Researcher: The target is the E9imm peptide from Actinomycetes: MGAVEMTRAEAVALVQRIMEADYASDDEVDGWLDRLDRALACPSGYVSDLIFWPPERELSADEVVGQALAYRPIAL

The starting binder is a nanobody, numbered sequentially along its chain: QVQLVESGGGSVQAGGSLRLSCAASGKTSNIVAMGWFRQAPGKEREGVAALNVYGGGTYYADSVKGRFTVSLDNAKNTVYLQMNSLKPEDTALYYCAAEAYDDDEPVGIRKWDYWGQGTQVTVSA

Modelled complex:
Amino acid sequence: MGAVEMTRAEAVALVQRIMEADYASDDEVDGWLDRLDRALACPSGYVSDLIFWPPERELSADEVVGQALAYRPIAL
Amino acid sequence: QVQLVESGGGSVQAGGSLRLSCAASGKTSNIVAMGWFRQAPGKEREGVAALNVYGGGTYYADSVKGRFTVSLDNAKNTVYLQMNSLKPEDTALYYCAAEAYDDDEPVGIRKWDYWGQGTQVTVSA
Repeated sequence: MGAVEMTRAEAVALVQRIMEADYASDDEVDGWLDRLDRALACPSGYVSDLIFWPPERELSADEVVGQALAYRPIAL
Repeated sequence: QVQLVESGGGSVQAGGSLRLSCAASGKTSNIVAMGWFRQAPGKEREGVAALNVYGGGTYYADSVKGRFTVSLDNAKNTVYLQMNSLKPEDTALYYCAAEAYDDDEPVGIRKWDYWGQGTQVTVSA
């Protein structure tokens, strides 16, 4: 697989669609979640956990993407 | 789309303390990391301290560990650098920087796109 490229707006929109259950099947949404995990450089299942099992409170789609991006360590 | 303004620089004797502030404005919801860099005369700019905005942790250069603390006040969109036990070697122009993603930017590339103008810290022996 080449680089998984997704803009911030595309990631937010896809998360929003998942939150609104705007998908045709479990297979479709599983594919979308996989794309999000890879594009945001997260472990498998991380974005799903933020959407469906948030640790403190329900997150907006924007917050889900921002929190997923913060998973990565910072190299100084 | 993001503006950064540093403050809190100045002169202090070795062993002293200073606290730098960096206020972010504009589209601050797009910021995922904020940090501090410094550049002394004749040297390359180096990373000092940084944090992930959404709870991902804090990071420090080895030369400042145990002496400097980076923190964030989300309500004020402000990152701080508490500098204790200052040494003459800490003398530098300190820059605030942010990693942020505009709507059209790919999310897979880490970058420090936004920078302040810098605030001078001078530590005398």

Modeller: All structures and binding outcomes here are computed predictions, with no measurements behind them.

Researcher: Evaluate the effect of Y54F+R110T+W112T on the binder's affinity.

Modeller: Predicted affinity falls sharply. In the starting binder, Tyr54 of CDR2 rests on target Gly66 and Gln67. In CDR3, Arg110 hydrogen-bonds to the backbone of target Arg72 and Pro73, while Trp112 grazes target Ile74. The candidate has no reliable pose. Threonine may be too short to replace arginine's bonds, but no substitution can be blamed individually.

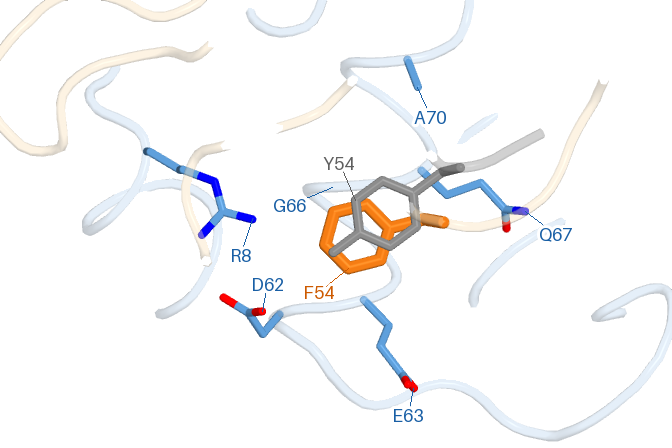
Y54F near target Gly66, Gln67 and Ala70, with the old side chain gray, the new one orange and target residues blue. Each close-up shows one of several predicted models, with close polar atoms joined by dashes; the text goes by what most predictions agree on, which may be fewer bonds.

Researcher: Is binding enhanced by E105G+G108S?

Modeller: No, predicted binding is essentially unaltered. Binder position 105 bonds backbone to backbone with target Arg8, which glycine does too. The new Ser108 hydrogen-bonds to target Glu5 and Arg72, but binder Asn52 loses its bond to target Ala70. The starting design stays.

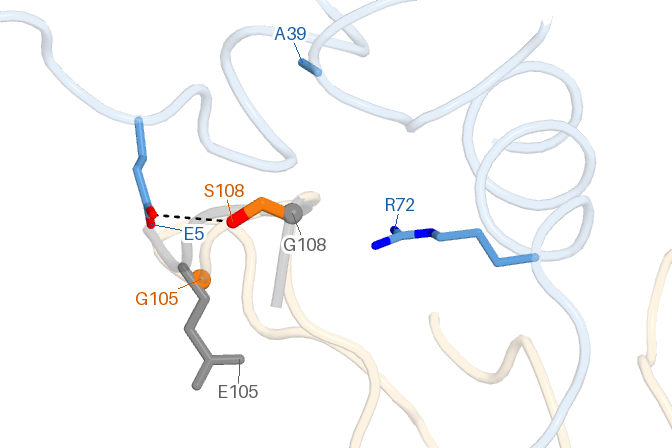
E105G+G108S with target Glu5, Ala39 and Arg72.

Researcher: Is L51M+Y59N a stronger binder than the best design so far, or a weaker one?

Modeller: Neither; it is predicted to bind equivalently and is set aside. Binder position 51 only brushes target Ile74 either way. Replacing Tyr59 in CDR2 trades packing on target Pro73 for Leu76, keeps Ile74 and adds a bond to its backbone. The ring seems dispensable.

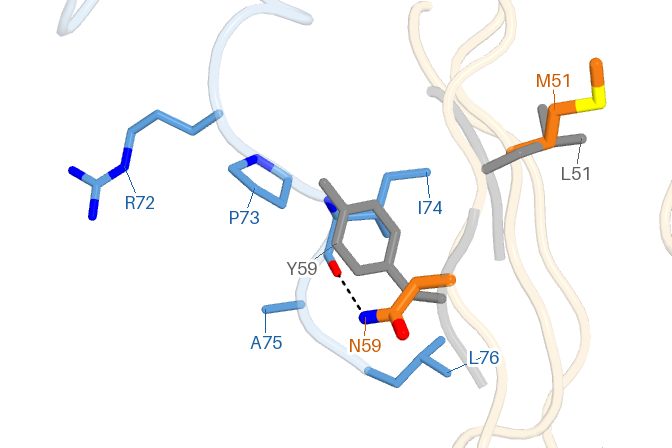
Y59N+L51M beside the target stretch from Arg72 to Leu76.

Researcher: Suppose Y59E+D113N were introduced. What would happen to binding?

Modeller: It is predicted to improve, making this the best design so far. Binder Glu59 lies against target Ile74 and Leu76, presumably through its methylene groups, while Asn113 has no lasting contact. Binder Gly108 and Trp112 gain hydrogen bonds to target Arg72 and Ala75, although Asn52 loses its bond to Ala70. A better seat on the target's tail may explain the gain, which belongs to the pair.

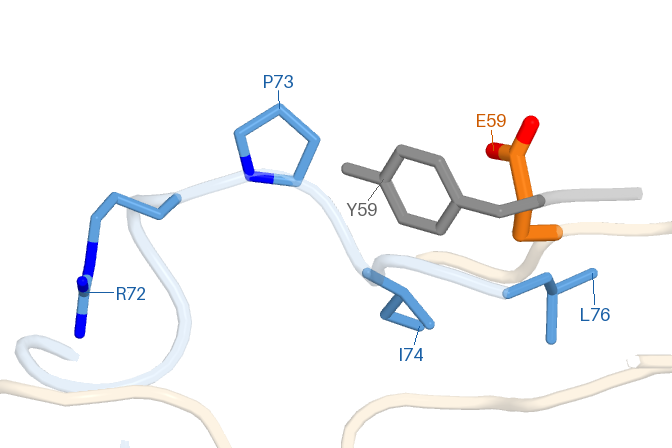
Y59E with target Arg72, Pro73, Ile74 and Leu76.

Researcher: How does A50I+E105D affect affinity?

Modeller: Computed affinity decreases, so neither is kept. Binder Asp105 preserves the backbone bond to target Arg8. In CDR2, Ile50 reaches target Leu76 as well as the Ile74 that alanine touched, but binder Asn52 and Glu59 both lose Ile74. The branched side chain may crowd its neighbours.

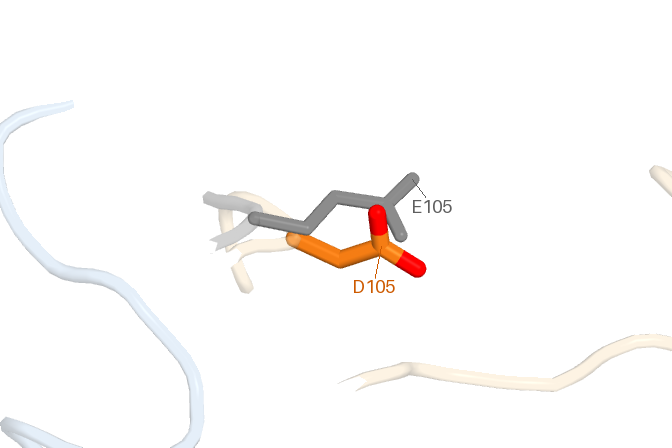
E105D, with no target residue close enough to be drawn.

Researcher: Does E105D+P106D+K111E enhance binding?

Modeller: Yes, predicted binding is enhanced, and all three carry forward. Binder Asp105 holds the same backbone bond, Asp106 touches target Val4 where proline touched Glu5, and Glu111 stays clear, as lysine did. Binder Asn52 regains its bond to target Ala70. A more acidic CDR3 might suit target Arg8 and Arg72, but no new salt bridge appears, so the cause is unclear.

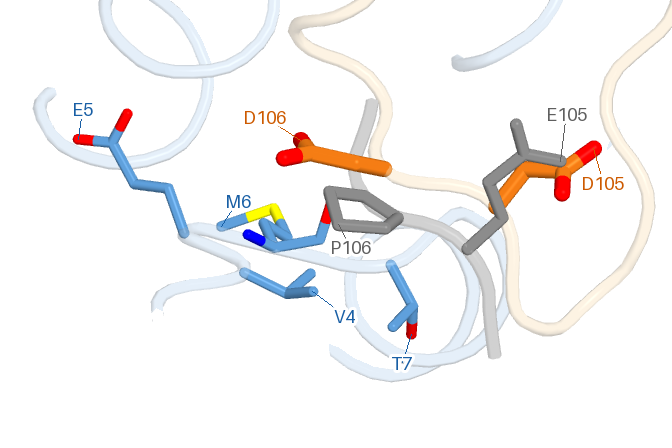
P106D+E105D along target Val4, Glu5, Met6 and Thr7.

Researcher: Which describes N52D+G57R+D105L, stronger or weaker?

Modeller: Much weaker by prediction, so it is dropped. In CDR2, Asp52 loses asparagine's bond to the target Ala70 backbone and its packing on Ile74. Aspartate cannot donate a hydrogen bond to a carbonyl, which may contribute. Binder Arg57 gains a bond to the target Tyr71 backbone, and Leu105 keeps the one to Arg8.

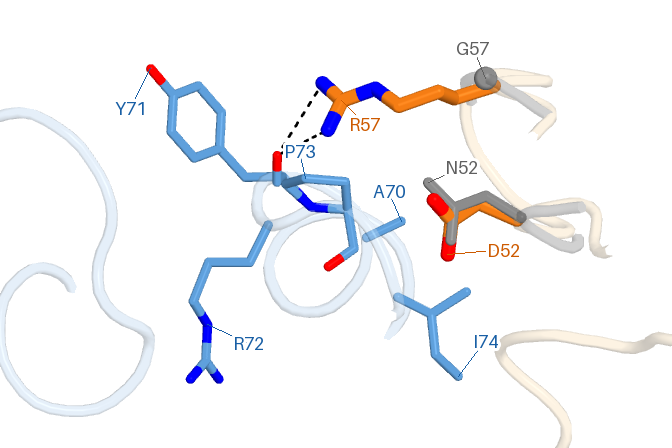
N52D+G57R beside the target stretch from Ala70 to Ile74.

Researcher: What would V32T+V107W do?

Modeller: Predicted binding would weaken greatly, with no dependable pose. Binder Val32, in CDR1, sits on target Leu69. Binder Val107, in CDR3, bonds to the target Met6 backbone and nestles among Met6, Arg8, Ala39, Leu40 and Leu69. Tryptophan probably overfills that largely hydrophobic pocket, while threonine brings a hydroxyl to a nonpolar contact. Both valines stay.

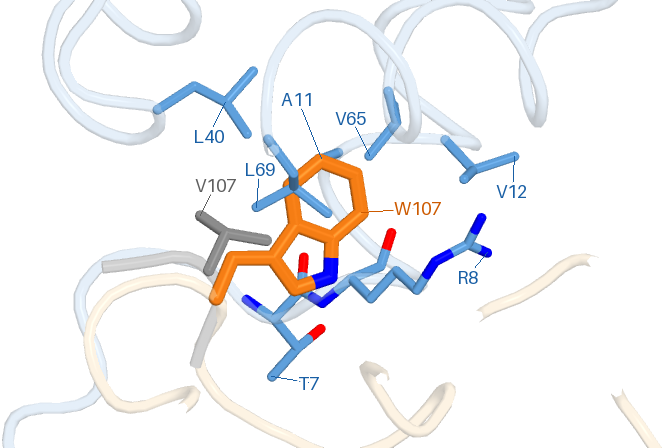
V107W laid onto the earlier design's pose, near target Arg8, Leu40 and Leu69.

Researcher: Evaluate D103W+D104E.

Modeller: Predicted affinity decreases, and the pair is discarded. Binder Asp103 pairs its backbone with target Arg8 and Ala9. Tryptophan reaches target Val12 but loses the Arg8 bond, and binder Tyr101 stops packing on Arg8. Binder position 104 skims target Thr7 either way. Extra hydrophobic contact seems not to repay a looser hold on Arg8.

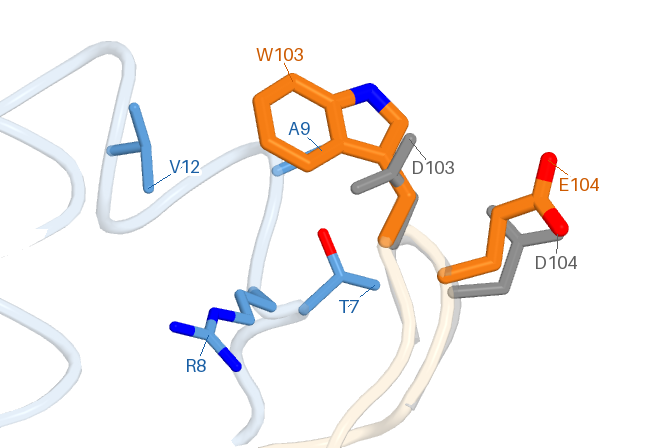
D103W+D104E with target Thr7, Arg8, Ala9 and Val12.

Researcher: Is binding enhanced by N52F+Y54L?

Modeller: No, it is essentially unaltered in the prediction, and neither is adopted. Binder Leu54 covers target Gly66, Gln67 and Ala70 as tyrosine did. Binder Phe52 gives up Ala70 and Ile74 but rests on target Pro73. Nonpolar packing may therefore substitute for asparagine's hydrogen bond.

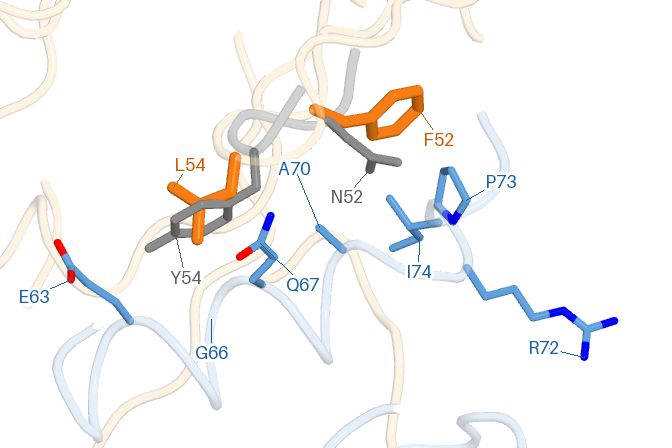
Y54L+N52F near target Gly66, Gln67, Ala70 and Pro73.

Researcher: Is L51V+Y101T stronger or weaker?

Modeller: Neither; modelled binding is equivalent, so the best design so far stands. Binder position 51 remains marginal. In CDR3, Thr101 still touches target Arg8 but loses tyrosine's backbone bond to it and the packing on Leu69. Binder Arg110 now bonds to and packs against target Leu69, perhaps compensating.

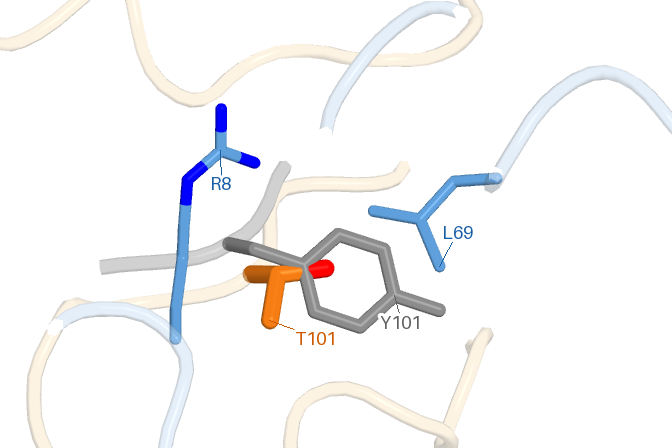
Y101T with target Arg8 and Leu69.

Researcher: Suppose we introduce D103E+V107Y+R110G.

Modeller: Predicted binding would be far weaker, and no credible pose emerges. This candidate alters binder Asp103, which pairs with target Arg8 and Ala9, and strips the side chain from Arg110, beside target Arg72. It also puts another large ring into the binder Val107 pocket, my main suspect, though unproven. None is kept.

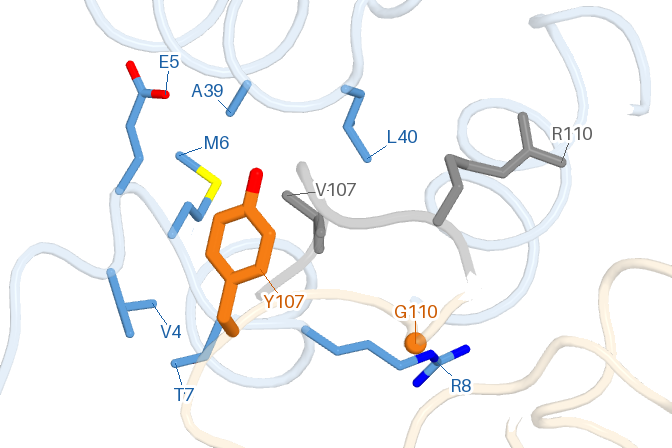
V107Y+R110G laid onto the earlier design's pose, near target Met6, Arg8, Ala39 and Leu40.

Researcher: What is the effect of A50V+Y101W+D102Y?

Modeller: Computed affinity drops steeply, and the candidate is rejected. Binder Trp101 keeps target Leu69 and the backbone bond to Arg8 but no longer packs on Arg8, which position 102 only grazes. Binder Val50 presses on target Ile74 and Leu76, while Glu59 loses Ile74 and Trp112 its bond to Ala75. Added bulk may unsettle both sites.

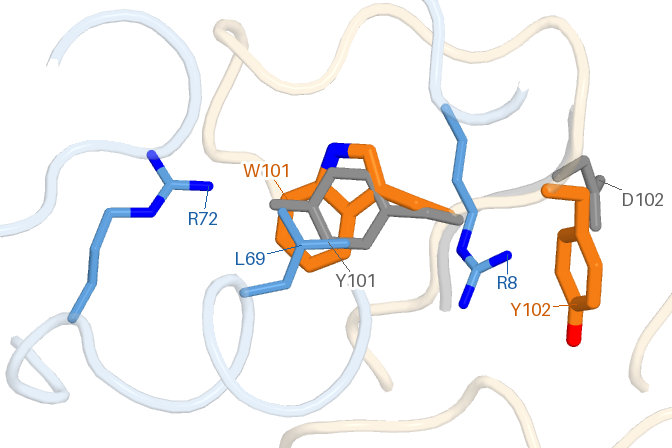
Y101W+D102Y with target Arg8, Leu69 and Arg72.

Researcher: Does A50V+E59N enhance binding?

Modeller: No, predicted binding is diminished, so Ala50 and Glu59 remain. Binder Val50 and Asn59 both touch target Leu76, but position 59 lets go of Ile74, and binder Trp112 loses its bond to target Ala75. Each enlargement of position 50 has cost position 59 its Ile74 contact, which suggests crowding.

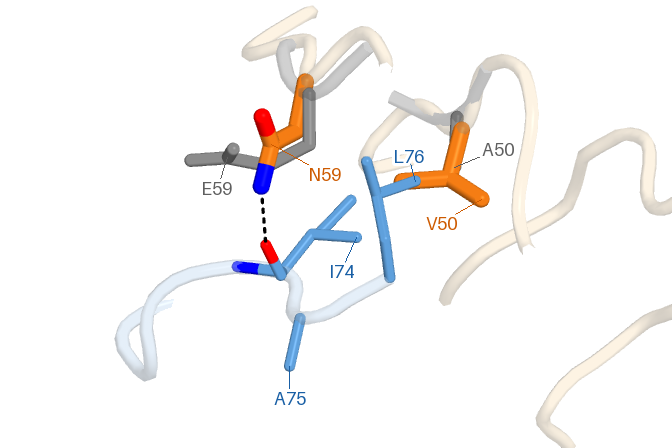
E59N+A50V with target Ile74, Ala75 and Leu76.

Researcher: Is V32Y+D103E the stronger or the weaker binder?

Modeller: The weaker one by prediction, and it goes no further. Binder Tyr32 keeps target Leu69, adds Val65 and Gly66, and hydrogen-bonds to Arg8, with which binder Glu103 forms a salt bridge. Yet binder Asn52 and Tyr101 lose their bonds to target Ala70 and Arg8. The new contacts may come at the expense of the existing fit.

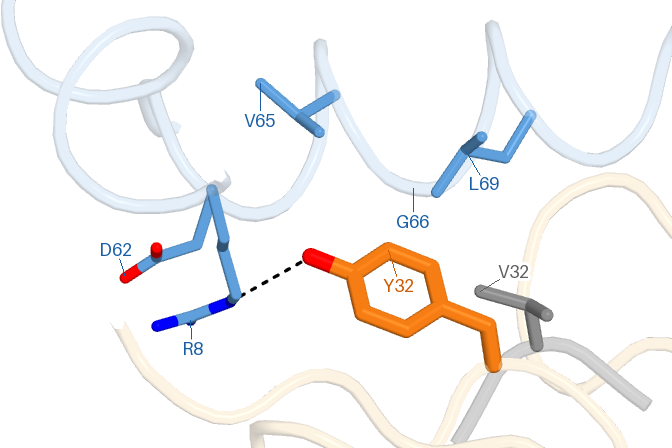
V32Y near target Arg8, Val65, Gly66 and Leu69.

Researcher: What would happen with A33L+L51F?

Modeller: Binding is expected to improve, and this becomes the best design so far. In CDR1, Ala33 had no stable contact, whereas leucine reaches target Ile74, a good hydrophobic match. Binder Val32 gains target Ala70, while Asn52 keeps its hydrogen bond but sheds its packing. Binder Phe51 has no steady target contact, so Leu33 is the likelier contributor, though neither appears alone.

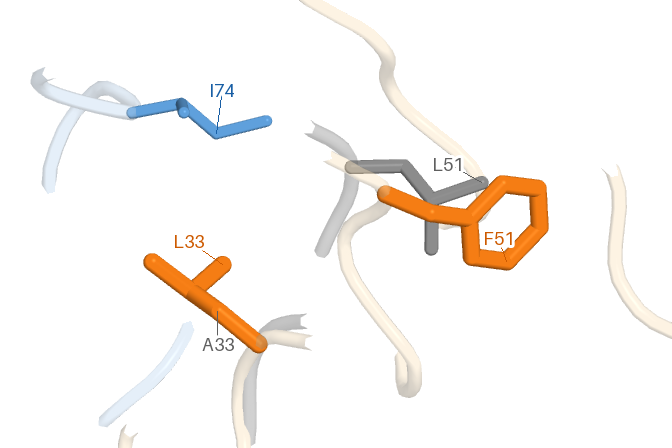
A33L+L51F with target Ile74.

Researcher: Evaluate N52R+W112L.

Modeller: Predicted affinity decreases greatly, so both are dropped. Binder Arg52 leaves target Ala70 for Tyr46, Tyr71, Ile74 and the Arg72 backbone, while Leu112 loses tryptophan's bond to target Ala75. The binder shifts, pulling its Val32 off target Leu69 and its Tyr54 off Gly66 and Ala70. Arginine may be too long for the original arrangement.

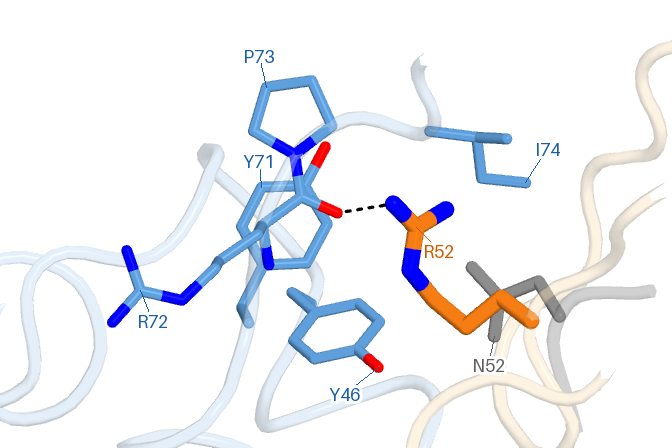
N52R with the old binder laid onto the new pose, near target Tyr46, Tyr71, Arg72 and Ile74.

Researcher: Is binding enhanced by N52D+D103E+I109P?

Modeller: No, modelled binding is greatly diminished, and none carries forward. Binder Asp52 again loses the bond to target Ala70. Binder Glu103 keeps its backbone bonds but stops packing on target Ala9. Binder Pro109 skims target Arg72 as isoleucine did, but may constrain the loop, since neighbouring Arg110 loses its bond to target Pro73.

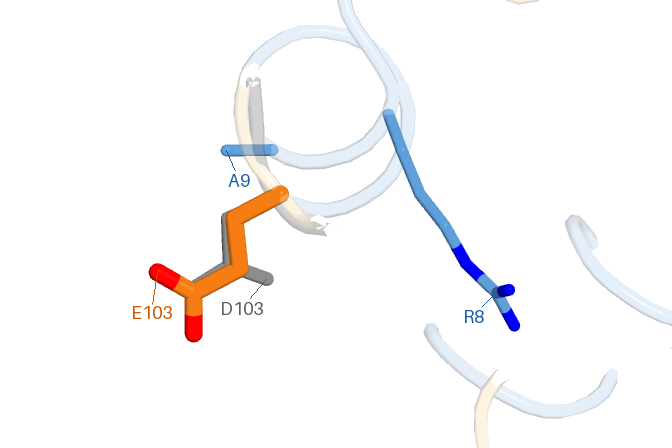
D103E with target Arg8 and Ala9.

Researcher: Is Y101W+V107Q stronger or weaker?

Modeller: Far weaker by prediction, with no trustworthy pose. Binder Tyr101 had engaged target Arg8, Leu69 and Arg72, and tryptophan may fit poorly there. Glutamine brings a longer, polar side chain to the binder Val107 pocket. An earlier Trp101 candidate still had a pose, which points toward position 107 without isolating it.

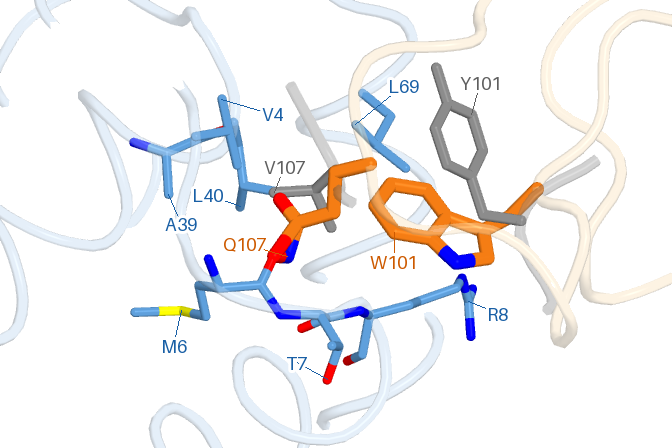
V107Q+Y101W near target Met6, Arg8, Ala39, Leu40 and Leu69.

Researcher: Which design is best overall?

Modeller: The one carrying A33L+L51F+Y59E+E105D+P106D+K111E+D113N. It is predicted to bind far better than the start, with moderate confidence in its interface.

Its sequence is: QVQLVESGGGSVQAGGSLRLSCAASGKTSNIVLMGWFRQAPGKEREGVAAFNVYGGGTEYADSVKGRFTVSLDNAKNTVYLQMNSLKPEDTALYYCAAEAYDDDDDVGIREWNYWGQGTQVTVSA

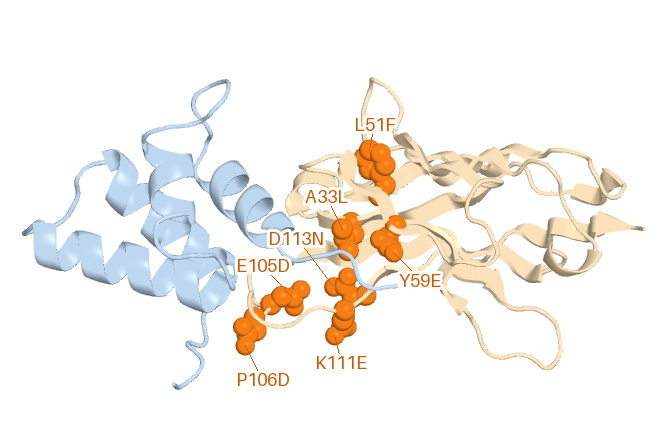
The whole final complex, with the target pale blue, the binder pale orange and side chains that differ from the start as orange spheres.

Researcher: What does this target want from a binder?

Modeller: The predictions favor a CDR3 whose backbone, at positions 101, 103, 105 and 107, pairs with target Met6, Arg8 and Ala9. Binder position 107 appears to need a compact hydrophobic side chain like valine, in the pocket by target Leu40 and Leu69. Aspartate is preferred at binder 103, whereas 105 holds its bond with varied side chains and 101 accepts tyrosine or threonine.

On the target helix around Leu69, they favor binder Val32, tyrosine or leucine at 54, and an uncharged residue such as asparagine at 52. Along the target's tail, from Arg72 to Leu76, they favor binder Leu33 and Glu59 for packing, a small Ala50, and Arg110 and Trp112 for bonds to the target backbone.

They argue against large or polar residues at binder 107, tryptophan at 101, branching at 50, charge at 52, and shortening 110 or 112. Because substitutions always come in groups here, each preference is an inference, and additional contacts alone do not reliably improve predicted binding.